# Substitutions in a minibinder against a Nocardia WXG100 protein

The target was a WXG100 family type VII secretion target from Nocardia, possibly a single domain of it.

Target sequence: MSTPNFNYGQSEIKAFNDAASGGVVHFDESAVRQAVGLYDKMINGLKGIRRNLTTLEDGSGFGGFDSGRQLQSGFSRKAADGIAVIDQLIDGAMQLQEAYLRAGGLFKEADKLNGDRIKIVGDLEAEDRKK

Starting binder sequence: SYLLKFALINFEILDIAFKNIKNSEALRLLLLISEAKVLKRYKYFPEDPKEEELKEIKEKFDEFYKKLKKAEKEEKKEEEKESN

The predicted pose of the binder on its target:
Amino acid sequence: MSTPNFNYGQSEIKAFNDAASGGVVHFDESAVRQAVGLYDKMINGLKGIRRNLTTLEDGSGFGGFDSGRQLQSGFSRKAADGIAVIDQLIDGAMQLQEAYLRAGGLFKEADKLNGDRIKIVGDLEAEDRKK
Amino acid sequence: SYLLKFALINFEILDIAFKNIKNSEALRLLLLISEAKVLKRYKYFPEDPKEEELKEIKEKFDEFYKKLKKAEKEEKKEEEKESN
Repeated sequence: MSTPNFNYGQSEIKAFNDAASGGVVHFDESAVRQAVGLYDKMINGLKGIRRNLTTLEDGSGFGGFDSGRQLQSGFSRKAADGIAVIDQLIDGAMQLQEAYLRAGGLFKEADKLNGDRIKIVGDLEAEDRKK
Repeated sequence: SYLLKFALINFEILDIAFKNIKNSEALRLLLLISEAKVLKRYKYFPEDPKEEELKEIKEKFDEFYKKLKKAEKEEKKEEEKESN
């Protein structure tokens, strides 16, 4: 049940988004698309890390001994905390993509991504709660 | 390591930001965000980084903070010109 609320710069992300929306930050469309692409690469890497942690959380390889079950339980809990951290990093990366798109004047793309992010983050949080 | 790969992507993004954004406060926010993600959260990755990798990453962040100081100075210079 415990999902850590770690500081990954969420207040700074909000401040950056506010600056982009207020017209303080200007980005060439080419530079915006380049940055968004790098965030996509980052998100894909985080999803890979998430899959590794999901495998460790399952712990199917620890069966057979009482001490193995005790280690599996503690290890699974740490893996679950790590999954929650990774999900927050994915959410933060997508929020930055939105800010960059708005800074480049790509408002329709930013709005679509915001909708996609809400669905993706919601699905990830729902998956985390099943455990 | 996962941390080094993650940090390198963050550094590429910061490099783009420093080339395109003139607002030093926005650059400071992006740098703080990147540092928090990389240096405060790597313990949750499946693979522990080597001490050498951490040192390299910290040195790279120091380089970006030097760039931030330079950007702050250039921003003040621009504001003084606009005041005339």

Every structure and binding outcome described here came from computation, and none was measured.

## Step 1: Glu12 to Met, Leu32 to Ile

Changing binder Glu12 to Met in helix 1 and Leu32 to Ile in helix 2 sharply decreased predicted affinity. Originally, position 12 had rested against target Leu38, and position 32 against target Glu12. The variant could not be placed reliably, so its contacts offered no explanation. The starting design remained the current lead.

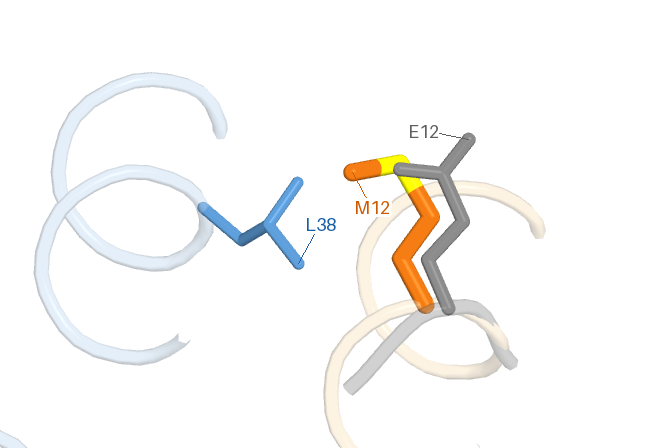
Glu12 to Met is overlaid on the earlier pose beside target Leu38, with the old side chain gray, the new one orange and target residues blue. Each close-up shows one of several predicted models, with close polar atoms joined by dashes; only those that persist from model to model count as bonds in the text.

## Step 2: Tyr2 to Asn, Ile9 to Val

With Tyr2 to Asn and Ile9 to Val, both in binder helix 1, predicted affinity was essentially unchanged. Asn2 still touched target Ile49, and Val9 still reached target Leu38, Lys41 and Met42. The smaller side chains apparently sufficed, but neither was kept.

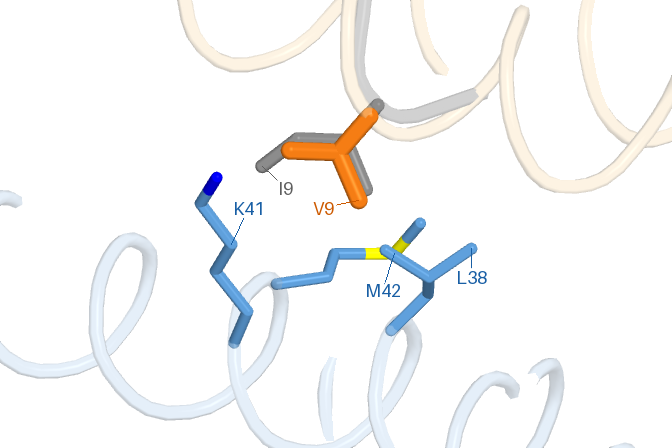
Ile9 to Val is shown with target Leu38, Lys41 and Met42.

## Step 3: Asn20 to Gln

Lengthening Asn20 to Gln in binder helix 1 gave a design predicted to bind about as well as before. The longer amide stayed against target Phe27 and Ala31 and added a hydrogen bond to the backbone of target Asp28. Lost contacts with target Glu12 and Tyr8 elsewhere may have offset that bond. Asn20 stayed.

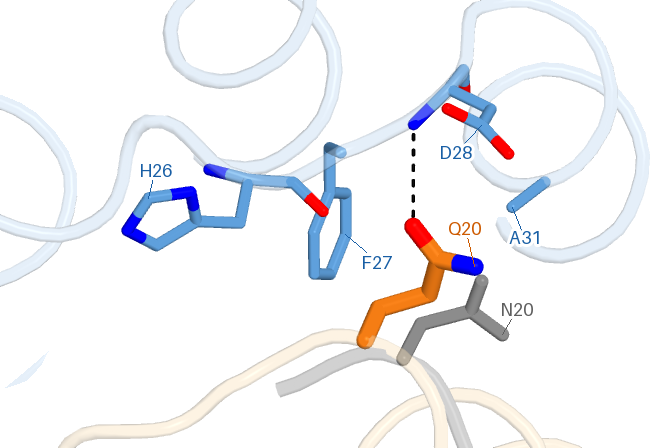
Asn20 to Gln is shown with target Phe27, Asp28 and Ala31.

## Step 4: Ala36 to Ser, Lys37 to Met

Ala36 to Ser and Lys37 to Met, neighbors in binder helix 2, increased predicted affinity. Ser36 kept the contact with target Tyr8 and hydrogen-bonded to the backbone of target Asn7. Met37 lay against target Leu89, as lysine had, and also reached target Gly92. An uncharged, flexible chain probably suited that nonpolar surface, although either substitution could have supplied the gain. Both entered the current lead.

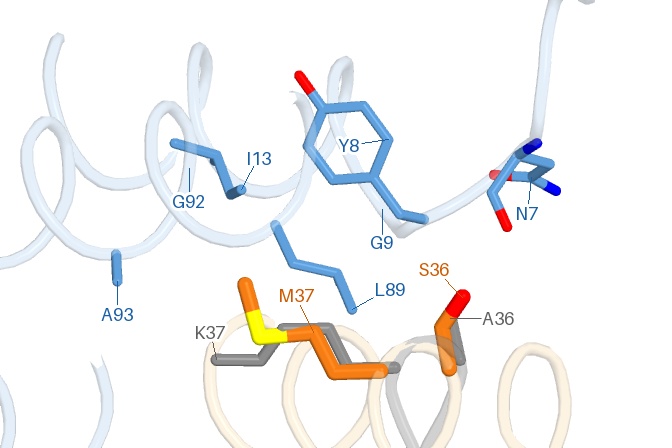
Lys37 to Met and Ala36 to Ser are shown with target Asn7, Tyr8, Leu89 and Gly92.

## Step 5: Asn20 to Asp, Leu29 to Ile

The binder carrying Asn20 to Asp in helix 1 and Leu29 to Ile in helix 2 was predicted to bind worse. Asp20 retained target Ala31 but lost Phe27, while Ile29 retained target Glu12 and Ala15 but lost Phe16. Hydrogen bonds from binder Ser36 and Arg41 to the target Asn7 backbone also disappeared. Poorer coverage of the aromatic rings was a plausible cause, and the pair was dropped.

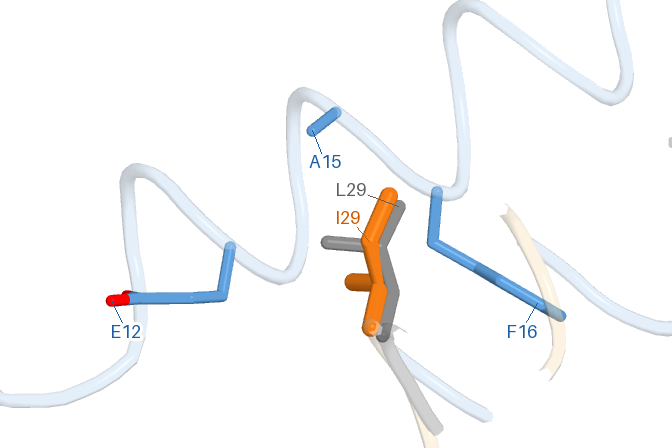
Leu29 to Ile is shown with target Glu12, Ala15 and Phe16.

## Step 6: Tyr44 to His, Pro46 to Gln

Tyr44 to His in binder helix 2, combined with Pro46 to Gln in the following loop, lowered predicted affinity. His44 held target Phe6, Gly82 and Val85 but no longer reached Asp81. Proline had touched target Ile49, Asn52 and Leu53, whereas glutamine met only Leu53. Removing proline may also have loosened the loop. Neither substitution was retained.

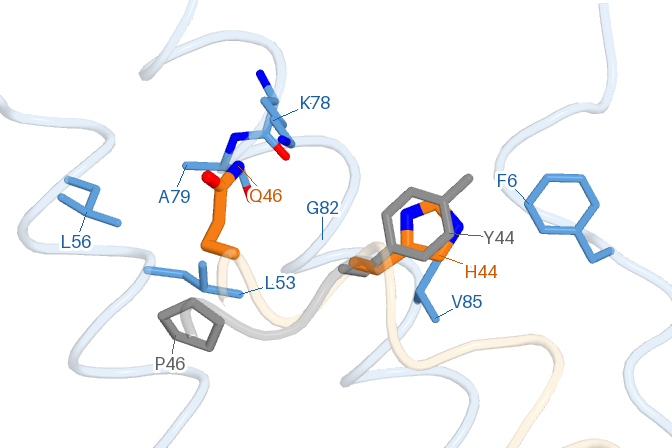
Tyr44 to His and Pro46 to Gln are shown with target Phe6, Leu53, Gly82 and Val85.

## Step 7: Ile21 to Ser

Replacing Ile21 with Ser, in the loop after binder helix 1, produced what was expected to be a stronger binder. Isoleucine had contacted target Phe16, Val25 and Phe27, and serine kept only Phe27. Nearby, however, binder Ala17 gained target Phe27, binder Ala26 gained target Val25, and binder Asn23 formed a hydrogen bond to the target Val24 backbone. The smaller residue seemed to let its neighbors settle closer. This variant became the current lead.

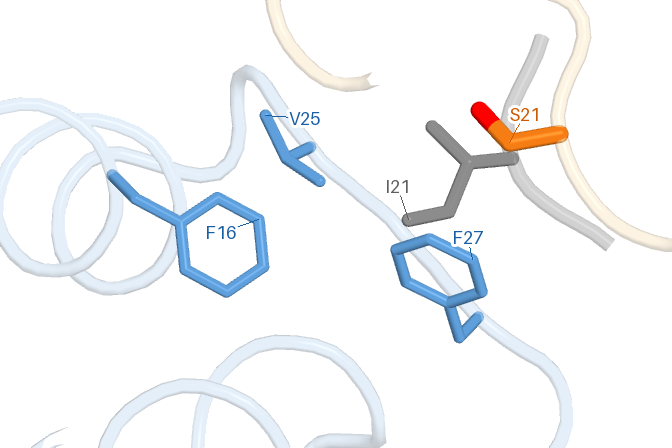
Ile21 to Ser is shown with target Phe16, Val25 and Phe27.

## Step 8: Asn23 to Gly, Asp48 to Phe

Predicted affinity decreased with the binder loop substitutions Asn23 to Gly and Asp48 to Phe. Glycine gave up the hydrogen bond to the target Val24 backbone, and position 48 made no lasting target contact as either residue. The missing bond was the visible loss, though an effect of the phenylalanine could not be excluded. The current lead stood.

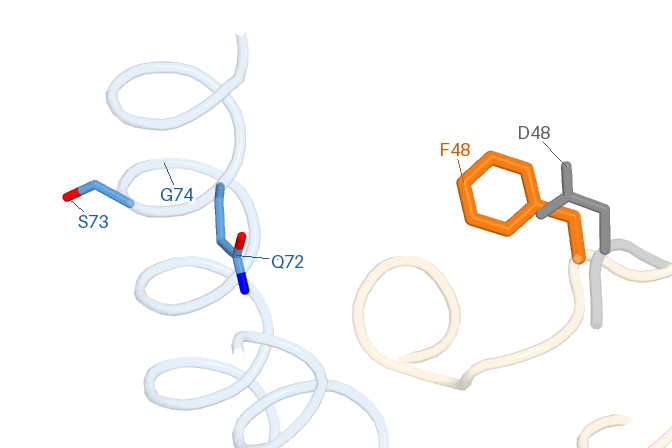
Asp48 to Phe is shown with target Gln72, Ser73 and Gly74.

## Step 9: Asn10 to Phe, Arg41 to Phe

Asn10 to Phe in binder helix 1 and Arg41 to Phe in helix 2 left predicted binding about level. Phe10 settled on target Met42, which asparagine had only grazed. Arg41 had touched target Phe6, Asn7, Tyr8, Val85 and Leu89 and bonded to the Asn7 backbone; Phe41 instead met target Leu46, Ile49 and Leu89. Binder Lys40 picked up target Phe6 and Tyr8, while binder Tyr44 and Phe45 shed contacts. Gains and losses appeared to cancel, and the pair was not adopted.

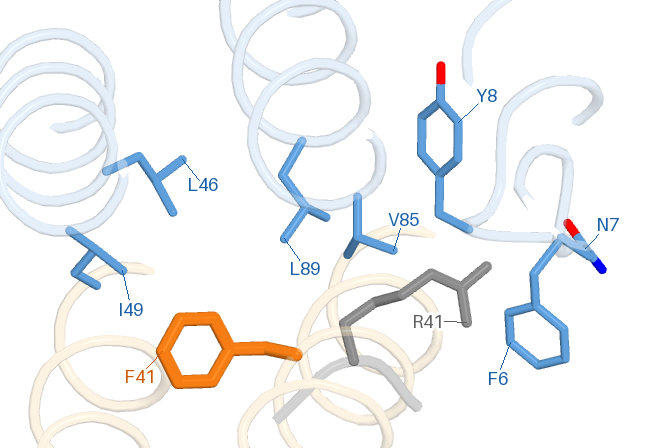
Arg41 to Phe is shown with target Phe6, Asn7, Tyr8, Leu46, Ile49 and Leu89.

## Step 10: Ile13 to Trp, Asp48 to His

With Ile13 to Trp in helix 1 and Asp48 to His in a loop, the binder was predicted to bind much worse. Isoleucine had sat against target Leu38 and Tyr39. Tryptophan lost Leu38 but touched target Phe27, Ala35, Tyr39 and Tyr100, hydrogen-bonding to the last. Position 48 still had no stable partner. The added contacts did not explain the decline, although the bulky ring may have fitted poorly. The variant was discarded.

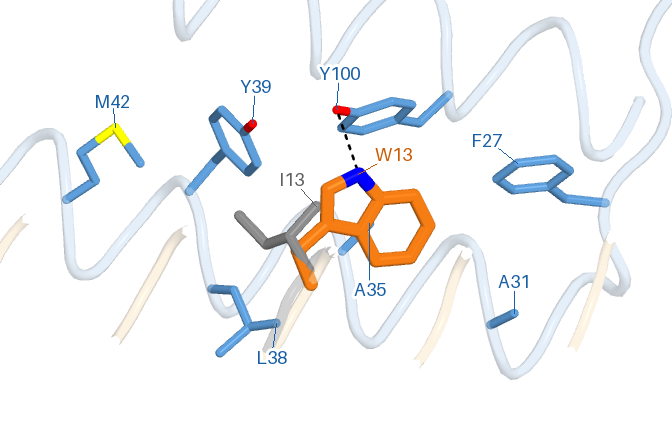
Ile13 to Trp is shown with target Phe27, Ala35, Leu38, Tyr39 and Tyr100.

## Step 11: Asn23 to Ile, Ser36 to Leu

Asn23 to Ile in the binder loop and Ser36 to Leu in helix 2 caused a large drop in predicted affinity. Ile23 merely brushed target Val24, without the backbone hydrogen bond. Leu36 still touched target Tyr8, but the binder shifted on the target. Losing a polar anchor or crowding a site previously filled by small residues could have caused this. Neither substitution was kept.

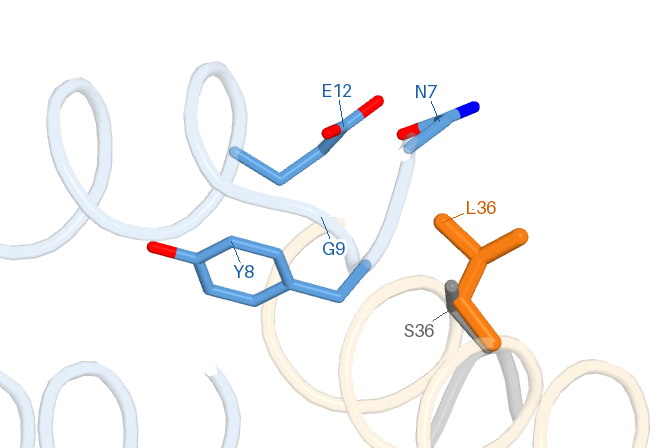
Ser36 to Leu is shown with target Asn7, Tyr8, Gly9 and Glu12.

## Step 12: Ile16 to Gln, Pro46 to Glu

A far weaker binder was expected after Ile16 to Gln in helix 1 and Pro46 to Glu in the loop after helix 2. Gln16 kept target Ala31 but lost Gln34, and Glu46 lacked proline's contact with target Ile49. Contacts with target Val25 and Glu12 vanished elsewhere. Both substitutions replaced nonpolar side chains with polar ones, which probably weakened packing. The current lead was unchanged.

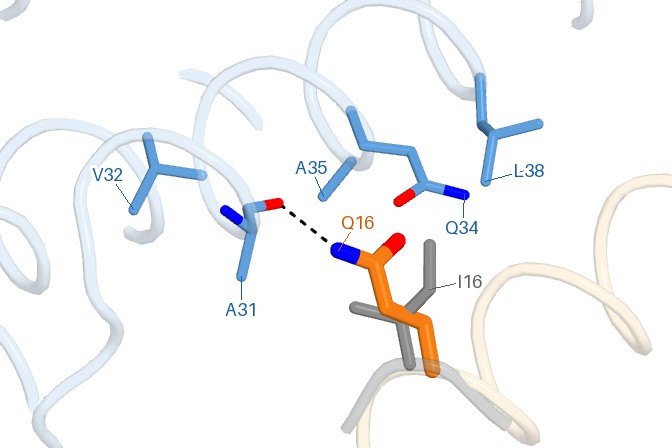
Ile16 to Gln is shown with target Ala31, Gln34 and Ala35.

## Step 13: Asn23 to Gly, Leu29 to Ala

Pairing Asn23 to Gly in the binder loop with Leu29 to Ala in helix 2 greatly decreased predicted affinity. Gly23 again lacked the bond to target Val24. Ala29 kept target Ala15 and Phe16 but fell short of Glu12, and binder Met37 lost target Gly92. The decline exceeded that of step 8, which shared Gly23, suggesting that leucine's bulk mattered. Both original residues stayed.

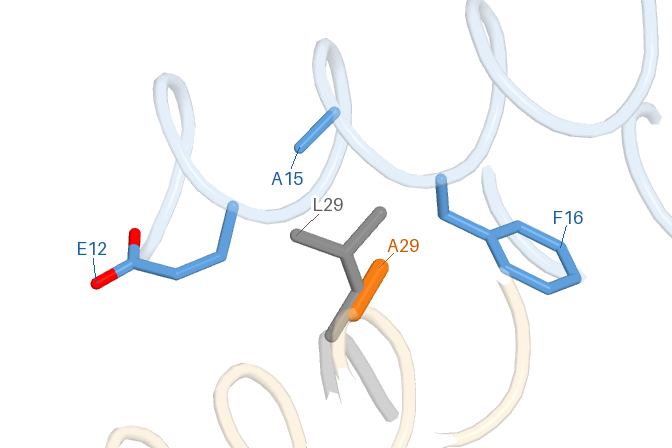
Leu29 to Ala is shown with target Glu12, Ala15 and Phe16.

## Step 14: Ala17 to Ser, Lys40 to Leu

After Ala17 to Ser in helix 1 and Lys40 to Leu in helix 2, the binder was predicted to bind better. Ser17 kept target Phe27 and added a hydrogen bond to target Tyr100. Lys40 had made no stable contact, whereas Leu40 nestled against target Phe6, Tyr8, Val85 and Leu89. Binder Ile13 and Phe45 gained contacts, while binder Tyr2, Arg41 and Tyr44 lost some. The new hydroxyl and the hydrophobic filling were both plausible contributors, and they joined the current lead together.

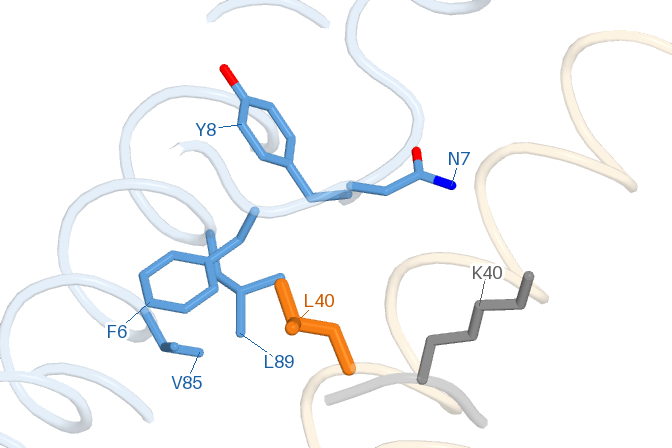
Lys40 to Leu is shown with target Phe6, Tyr8, Val85 and Leu89.

## Step 15: Ile16 to Leu, Leu30 to Arg

Predicted affinity fell steeply with Ile16 to Leu in binder helix 1 and Leu30 to Arg in helix 2. Leu16 kept target Gln34 and traded Ala31 for Ala35. Arg30 preserved leucine's contacts with target Phe16 and Tyr100 and added hydrogen bonds to target Tyr39 and Tyr100. Burying a charge among these rings may have cost more than the bonds returned, though position 16 could also have contributed. The pair was set aside.

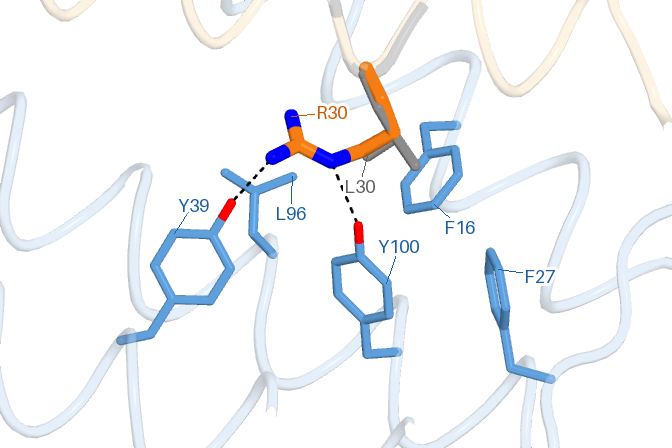
Leu30 to Arg is shown with target Phe16, Tyr39 and Tyr100.

## Step 16: Glu47 to Asp, Glu80 to Lys

Glu47 to Asp in a binder loop and Glu80 to Lys in helix 3 made no appreciable difference to predicted affinity. Neither position engaged the target before or after, which probably explained why even a charge reversal was tolerated. Neither was carried forward.

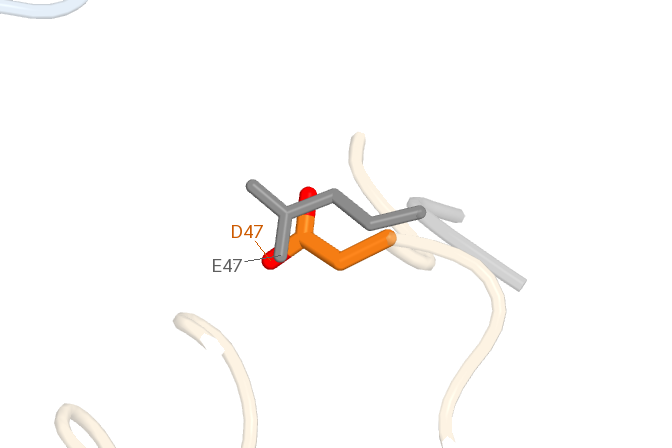
Glu47 to Asp is shown, with no target residue close enough to draw.

## Step 17: Ile13 to Lys, Tyr44 to Ile

Ile13 to Lys in helix 1 and Tyr44 to Ile in helix 2 yielded a binder expected to be much weaker. Ile13 had contacted target Leu38, Tyr39 and Tyr100, and Tyr44 had covered target Phe6 and Val85. No dependable arrangement emerged for the variant. A charge in the hydrophobic site around position 13 was a likely liability, but it was not tested alone. The current lead remained.

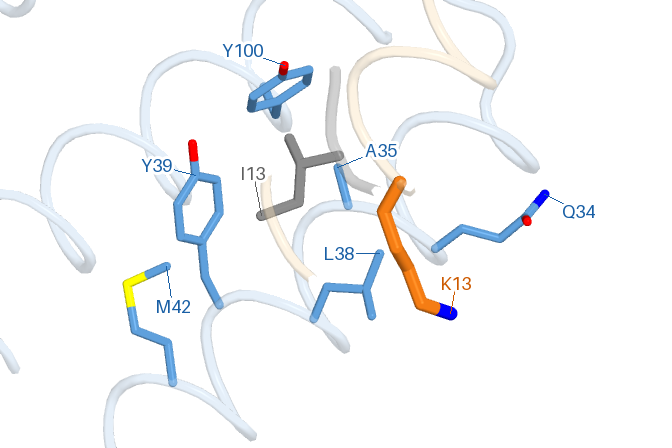
Ile13 to Lys is overlaid on the earlier pose with target Leu38, Tyr39 and Tyr100.

## Step 18: Leu30 to Trp, Ile33 to Leu

The design with Leu30 to Trp and Ile33 to Leu, both in binder helix 2, was predicted to bind far worse. Leu30 had rested on target Phe16 and Tyr100, and Ile33 on target Glu12, Ile13 and Leu96. The variant's placement was too uncertain to interpret, though extra bulk or altered branching may have spoiled a close fit. It was not kept.

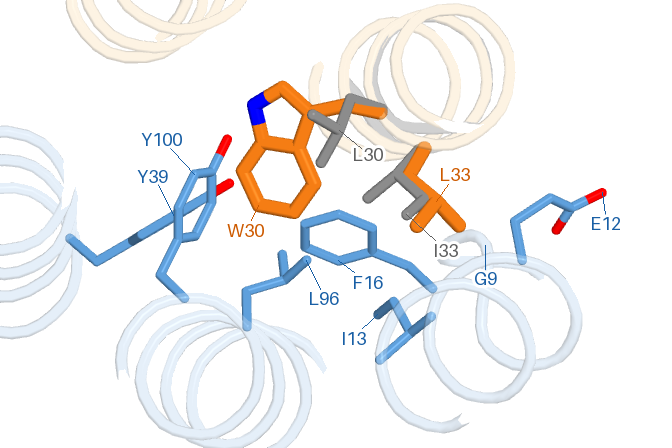
Leu30 to Trp and Ile33 to Leu are overlaid on the earlier pose with target Glu12, Ile13, Phe16, Leu96 and Tyr100.

## Step 19: Tyr44 to Trp, Phe45 to Met

Predicted affinity held roughly steady with Tyr44 to Trp in binder helix 2 and Phe45 to Met in the adjoining loop. Trp44 kept target Phe6 and Val85 and added Asp81. Met45 lost phenylalanine's entire footprint on target Ile49, Leu53, Gly82, Val85 and Ile86. The contacts did not explain why this cost so little. The current lead was retained.

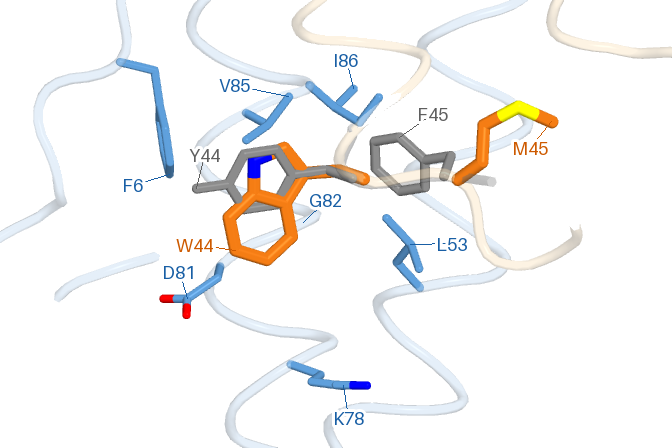
Tyr44 to Trp and Phe45 to Met are shown with target Phe6, Leu53, Asp81, Val85 and Ile86.

## The resulting design and the target's preferences

The best design was the one from step 14, carrying Ala17 to Ser, Ile21 to Ser, Ala36 to Ser, Lys37 to Met and Lys40 to Leu. It was predicted to bind far better than the start, with a confidently modelled interface.

Final binder sequence: SYLLKFALINFEILDISFKNSKNSEALRLLLLISESMVLLRYKYFPEDPKEEELKEIKEKFDEFYKKLKKAEKEEKKEEEKESN

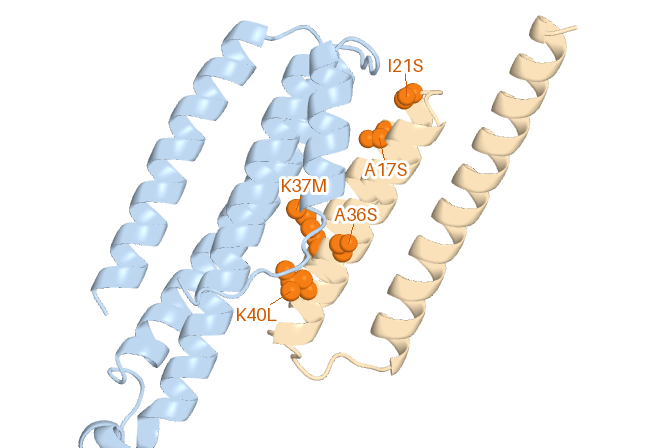
The final complex is shown with the target pale blue, the binder pale orange and the substituted side chains as orange spheres.

The predictions favored a largely hydrophobic face across binder helices 1 and 2. In helix 1, Phe6, Ile9, Ile13 and Ile16 covered the target stretch from Ala31 to Leu46. In helix 2, Leu29, Leu30 and Ile33 covered target Glu12, Phe16, Leu96 and Tyr100, while Met37 and Leu40, both replacing lysines, met the patch around target Leu89. An aromatic residue at binder position 44 suited target Phe6 and Val85.

Small polar binder residues were favored alongside this face: Ser17 bonding to target Tyr100, Ser21 beside target Phe27, Asn23 bonding to the target Val24 backbone, and Ser36 beside target Tyr8. Only Ser21 was tested alone.

The predictions argued against charged or very bulky residues at binder positions 13 and 30, and against replacing Ile16, Asn23, Leu29 or Pro46, although all these warnings came from paired substitutions. Binder positions 2, 9, 10, 41, 45, 47 and 80 tolerated the changes tried. Extra hydrogen bonds did not reliably increase predicted affinity, and the favored designs added them with small side chains while preserving the aliphatic packing of both helices.